A binder for a bacterial protein of the nuclear transport factor 2 family faces a problem of mixed chemistry. The site offers aromatic rings, which shed water readily, among charged side chains and backbone groups, which need a polar partner in return. Here a nanobody is mutated against that surface, each mutant being made from the baseline, the best design so far. All structures and effects on binding come from computed models of the complex, not from measurement.

Target sequence: MNRDTWVRDLFRCVDAKDSDGWLEFLAPDACFRFGNGAVFEGKSAIREAVTGFFASISSLRHELAETWNHPGSVICRGEVTYTRLDGSTLTIPFVNVLKLDGSLIGDYLIYADTSELYSPSTG

Starting nanobody, numbered sequentially along the chain: QVQLQESGGGLVQPGGSLRLSCAASGDIFKIAISGWYRQSPGKQRELVATINPIVGPHHVYSVKGRFTISRENAKNAWYLQMNSLKPEDTGVYYCHALSPDGEHSWGQGTQVTVSS

This is the structural model for those sequences.
Amino acid sequence: MNRDTWVRDLFRCVDAKDSDGWLEFLAPDACFRFGNGAVFEGKSAIREAVTGFFASISSLRHELAETWNHPGSVICRGEVTYTRLDGSTLTIPFVNVLKLDGSLIGDYLIYADTSELYSPSTG
Amino acid sequence: QVQLQESGGGLVQPGGSLRLSCAASGDIFKIAISGWYRQSPGKQRELVATINPIVGPHHVYSVKGRFTISRENAKNAWYLQMNSLKPEDTGVYYCHALSPDGEHSWGQGTQVTVSS
Repeated sequence: MNRDTWVRDLFRCVDAKDSDGWLEFLAPDACFRFGNGAVFEGKSAIREAVTGFFASISSLRHELAETWNHPGSVICRGEVTYTRLDGSTLTIPFVNVLKLDGSLIGDYLIYADTSELYSPSTG
Repeated sequence: QVQLQESGGGLVQPGGSLRLSCAASGDIFKIAISGWYRQSPGKQRELVATINPIVGPHHVYSVKGRFTISRENAKNAWYLQMNSLKPEDTGVYYCHALSPDGEHSWGQGTQVTVSS
């Protein structure tokens, strides 16, 4: 299995705001959590939450730096650039911990400090 | 369609507190993100606080530590607890909802006046 290709395909879906394509990577009973946010269980709850988040920003783009492959998990890190609805940007480091359930993601954990995401732009 | 109604505004002295409420009705399944904006005289409407179920609540720096946004899903309502109020907090406060398809919904506004 080429995990570099798999991780790139995963983030291609995210960066295109392709919720349906992204959800195909997840198990039917997957759990999703962003930092200290709410836990979402199951694809229906995750879809609603993620589409709402995508609507709150103009765009996003991940730049992957490193990926670690372990039995039953994939860890990746890099930077994500969000473009806010007003056109300003925020670039922050991120880490994803993806715990596998067979070939699908069972736990999708995102760690990034989004405290500045909805702040007014400087300037 | 989502309809939003604010309540809880009023006149308060500096250092005082107010609690704003937003009641949502109508097509409430289209409320993905809840928030509060304000508009001071002669200025544009600006974000005060938002609550995003994925990343949690967010408050702009000018109100961080003094204001707290919260959401009560069972009542289709969210709130803004405003403590340690200052004259610069004076303005019309609007509750706001953003749908998953990018639609914005606004309340009619409630006046908050902080004055001696």

In the starting model, CDR2 puts I54 against target F32, F34, F40, A49, V50 and F53, with V55 alongside. Binder L47, T50, N52 and H58 gather around target Y118.

The first mutant changes N to F at position 52 and H to L at position 58, both in CDR2. The predicted outcome is a loss of binding. N52 hydrogen-bonds to target Y118 and H58 to the backbone of target S115. Neither replacement can do so, which may be why no reliable pose emerges.

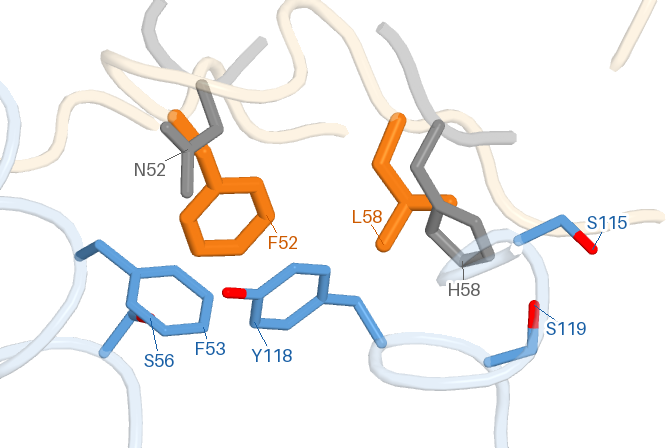
H to L at 58 and N to F at 52, near target S115 and Y118, with old side chains gray, new ones orange and target residues blue. Dashes in these pictures mark polar contacts in a single prediction; some don't hold up in repeat predictions, and the text doesn't count them.

Carrying I to L at position 33 (CDR1) with P to E at 53, I to L at 54 and H to Q at 58 (CDR2), the modelled complex appears more stable. L33 moves from target S56 to Y118, L54 keeps the hydrophobic cluster, and Q58 hydrogen-bonds to the side chain and backbone of target T114. E53 still touches target F40, although the backbone bond to target A38 is gone, as is the bond from binder N52 to target Y118. No mutation can be credited alone, and all four enter the baseline.

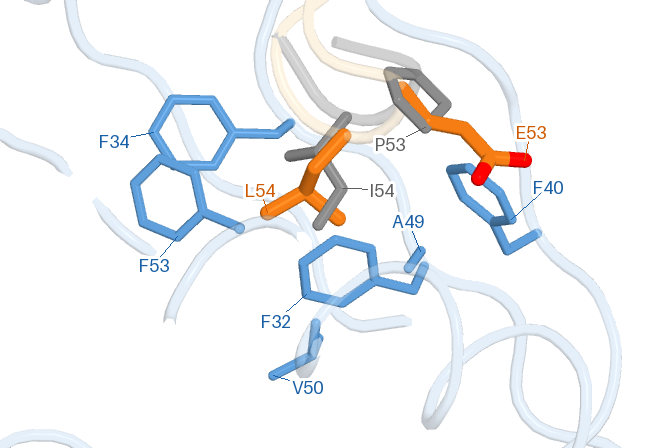
I to L at 54 and P to E at 53, beside target F32, F34, F40 and F53.

A mutant with A to I at position 32, E to P at 53, Q to N at 58 and S to L at 99 is predicted to engage the target less strongly. Its placement is uncertain. The shorter N58 may fall short of target T114, or I32 may crowd target A55 and S56, where the alanine rests.

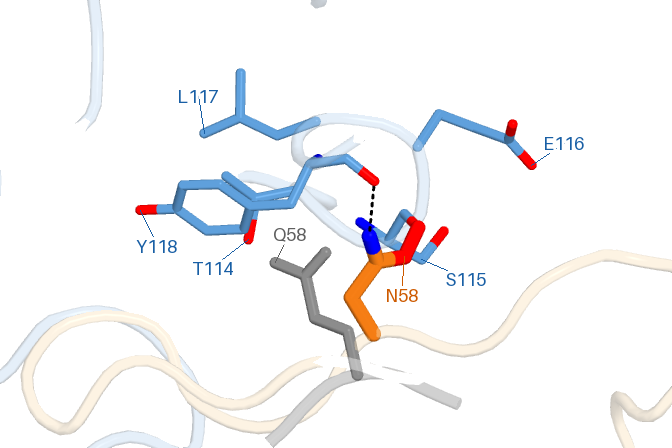
Q to N at 58, near target T114, S115 and Y118.

L to N at position 54 with L to R at 98 (CDR3) seems highly unfavorable to predicted binding. The leucines cover the target's phenylalanine cluster and L85, respectively, and no trustworthy pose survives their replacement. Burying polar groups on such greasy surfaces probably costs hydration with little in return.

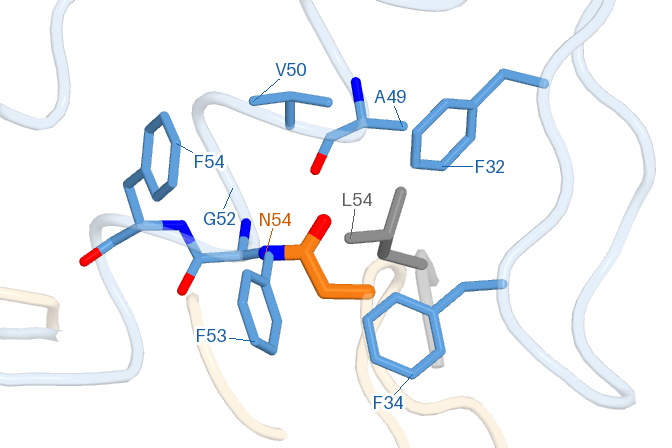
L to N at 54, overlaid on the earlier pose among target F32, F34 and F53.

The computed outcome of L to F at position 33 is a large loss of binding. L33 lies against target Y118, whereas the mutant has no dependable pose. Since this mutation stands alone, a reasonable inference is that the space suits an aliphatic chain better than a broad, rigid ring.

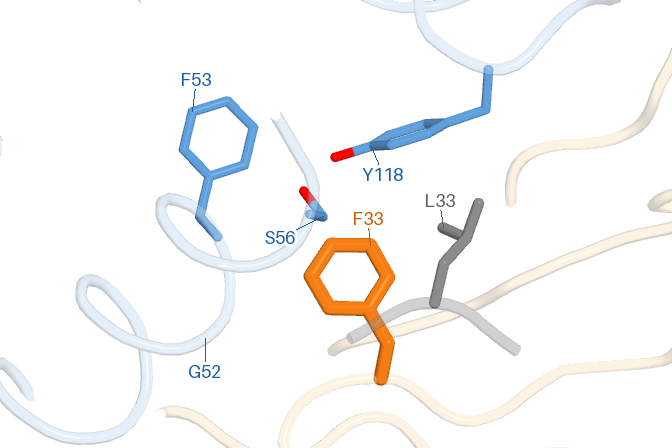
L to F at 33, near target F53, S56 and Y118.

With G to E at position 56 in CDR2, the predicted complex appears less stable. The glycine makes no lasting contact and the mutant cannot be placed reliably, so contacts do not explain the result. The loop may need glycine's backbone freedom.

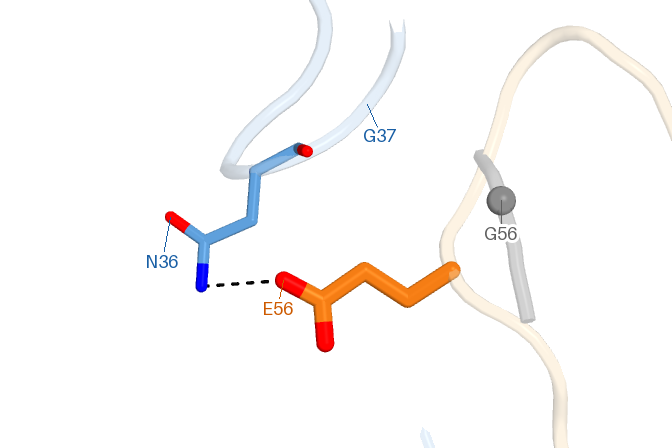
G to E at 56, near target N36 and G37.

A mutant combining I to T at position 28, N to S at 52, E to P at 53 and P to R at 100 is expected to engage the target about as strongly as the baseline. In CDR3, R100 trades proline's contact with target A55 for a salt bridge and a backbone hydrogen bond to target E48, while S52 gives up target Y118. P53 still meets target F40, and residue 28 stays off the interface. Gains and losses may cancel, and the baseline stands.

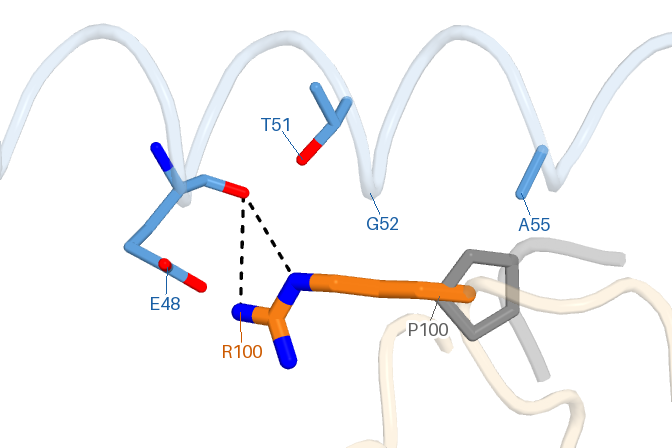
P to R at 100, near target E48, G52 and A55, with the old binder overlaid on the new pose.

Q to H at position 58 seems inconsequential for predicted binding. Histidine keeps the contact with target S115 but loses Y118 and the hydrogen bonds to T114. Those exposed bonds may be worth little more than bonds to water. Q58 stays.

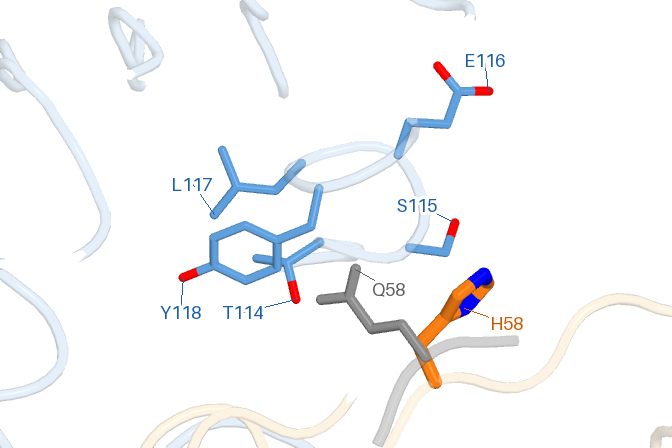
Q to H at 58, beside target T114, S115 and Y118.

The predicted outcome of A to Q at position 32 with L to W at 54 is a steep loss of binding. No convincing pose is found. Tryptophan may overfill the cluster that accommodates isoleucine or leucine, though glutamine could also crowd the target helix at A55 and S56.

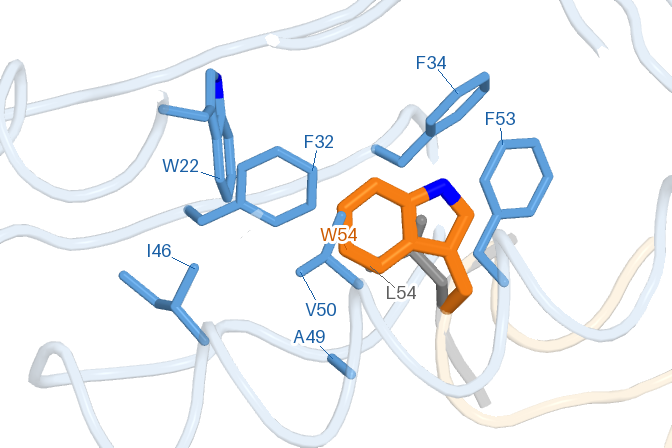
L to W at 54, among target F32, F34, V50 and F53.

Carrying V to D at position 55 and S to F at 99, the modelled complex appears far less stable. V55 rests on target F34 and F53, while S99 only grazes target L85. The mutant's position is unresolved, but a carboxylate against aromatic faces is a likely liability.

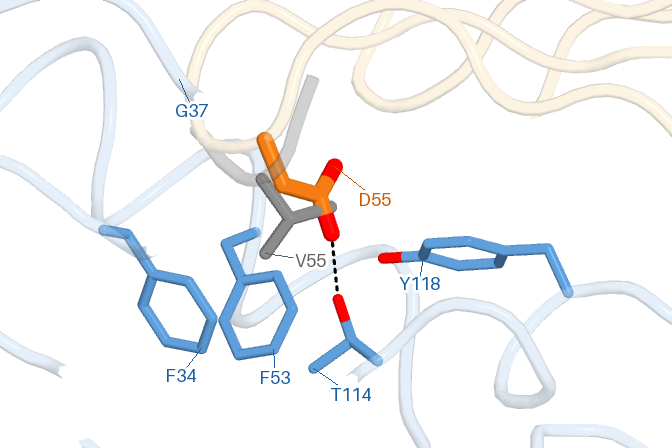
V to D at 55, near target F34, F53 and Y118.

A mutant with P to R at position 100 and G to R at 102, both in CDR3, is predicted to engage the target far more strongly. R100 hydrogen-bonds to target T51 and the backbone of E48. Where glycine only brushes target L85, R102 lies against it and bonds to the backbone of target A55 and I57, despite the like charge of target K17 nearby. Arginine plausibly suits the free carbonyls at this helix end. R100 brings no net gain in its earlier combination, which points toward R102 without isolating it. Both join the baseline.

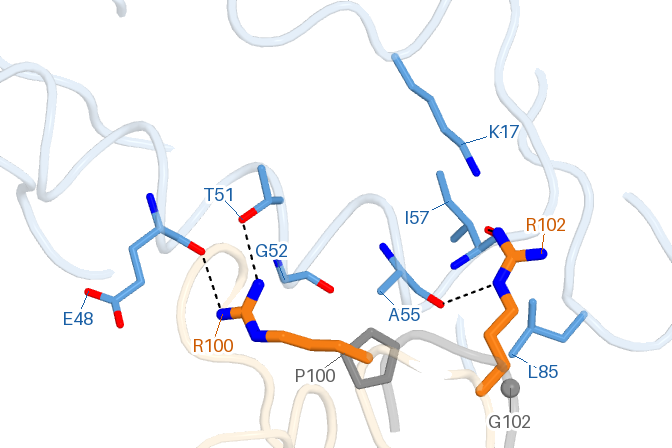
G to R at 102 and P to R at 100, near target E48, A55, I57 and L85, with the old binder overlaid on the new pose.

T to D at position 50 (CDR2) with R to L at 102 seems very unfavorable to predicted binding. The model settles on no clear pose. Leucine cannot replace arginine's hydrogen bonds, and aspartate brings charge to where threonine touches target Y118. Either could be responsible.

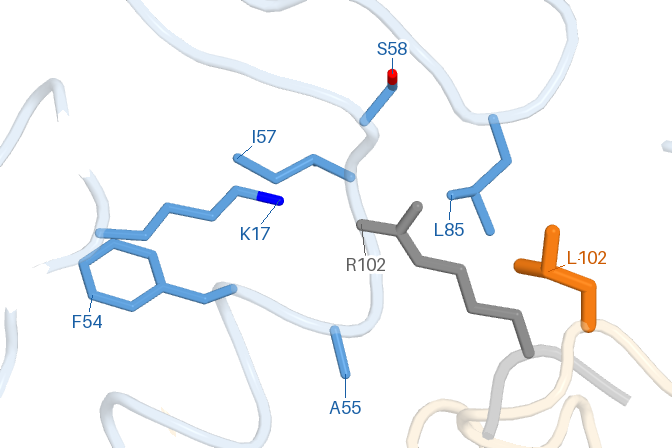
R to L at 102, near target K17, A55, I57 and L85.

The computed outcome of V to L at position 55 is a gain in binding. Leucine retains target F34 and F53 and reaches on to T114 and Y118. Binder N52 regains its bond to target Y118, while Q58 loses several contacts. The longer chain apparently fills the space between the target's rings better, and it is carried forward.

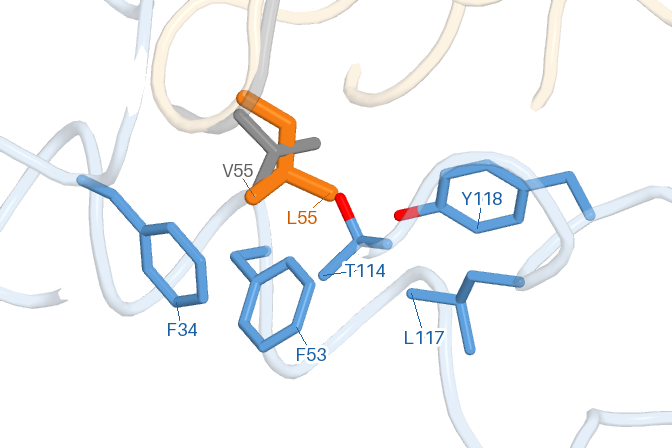
V to L at 55, among target F34, F53, T114 and Y118.

With Q to H at position 58 and R to Q at 100, the predicted complex appears less stable. H58 exchanges a bond to target T114 for contact with S115. Q100 only skims the target helix, losing arginine's hydrogen bonds and the salt bridge it makes with target E48 in this baseline. Because H58 alone is neutral in an earlier setting, position 100 is the likelier cause.

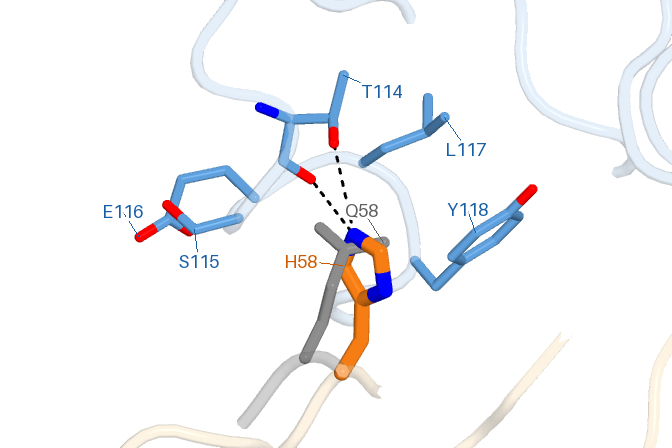
Q to H at 58, near target T114 and S115.

A mutant with A to L at position 32, E to D at 53, L to Y at 55 and Q to Y at 58 is expected to engage the target much less strongly. The nanobody docks elsewhere, with Y55 near target W6 and V74, Y58 near target P28, L32 at target M1 and D53 touching nothing consistently. The added bulk may no longer fit the original site.

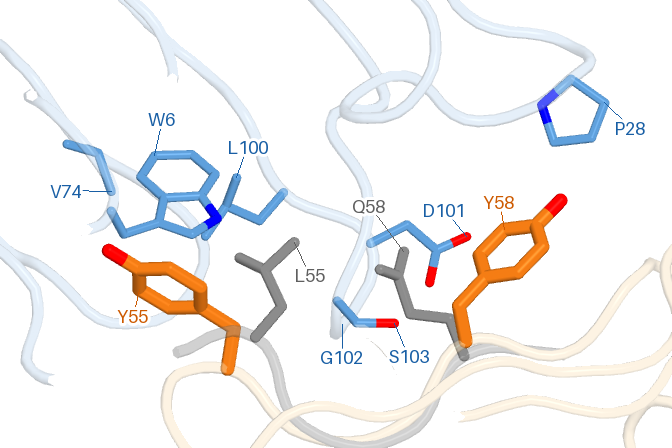
L to Y at 55 and Q to Y at 58, near target W6, P28 and V74, with the old binder overlaid on the new pose.

A to V at position 32 with P to A at 57 (CDR2) seems favorable to predicted binding. V32 rests on target G52, as alanine does, and residue 57 makes no persistent contact either way. The differences lie elsewhere: framework Y37 bonds to the backbone of target Y118 and touches P120, and Q58 regains the backbone of target T114, while N52 and R100 lose hydrogen bonds. A small shift in seating may account for the gain, and both mutations are kept.

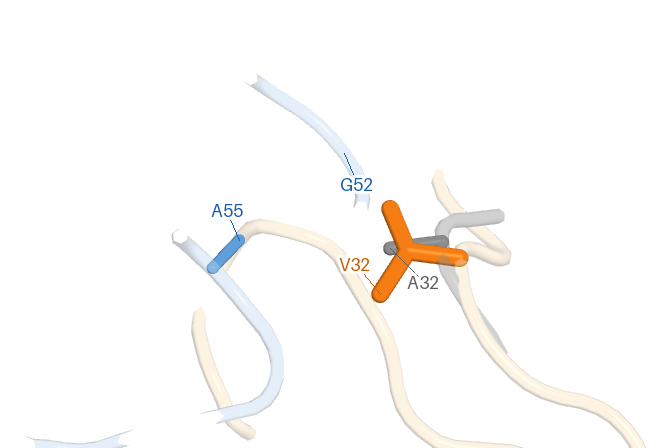
A to V at 32, beside target G52 and A55.

This mutant is the best design overall, with a confidently modelled interface and predicted binding far better than at the start.

Final sequence: QVQLQESGGGLVQPGGSLRLSCAASGDIFKIVLSGWYRQSPGKQRELVATINELLGAQHVYSVKGRFTISRENAKNAWYLQMNSLKPEDTGVYYCHALSRDREHSWGQGTQVTVSS

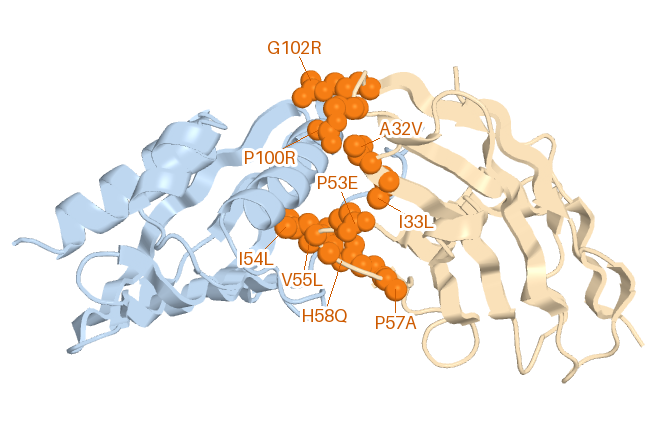
The final complex, with the target pale blue, the binder pale orange and side chains that differ from the start as orange spheres.

For this target, the predictions favor medium-sized aliphatic side chains at the center: leucine at binder positions 54 and 55 on the phenylalanine cluster, at 33 against target Y118, and at 98 against target S56 and L85. Around them, they favor a small residue at 32, threonine at 50, glycine at 56 and a polar glutamine or histidine at 58. In CDR3 they favor arginine at 102, bonding to the backbone of target A55 and I57, and more tentatively at 100, which has no steady contact in the final model. They disfavor phenylalanine at 33 and glutamate at 56. On the weaker evidence of combined mutations, large rings and strongly polar or charged groups at 54 and 55 are also best avoided.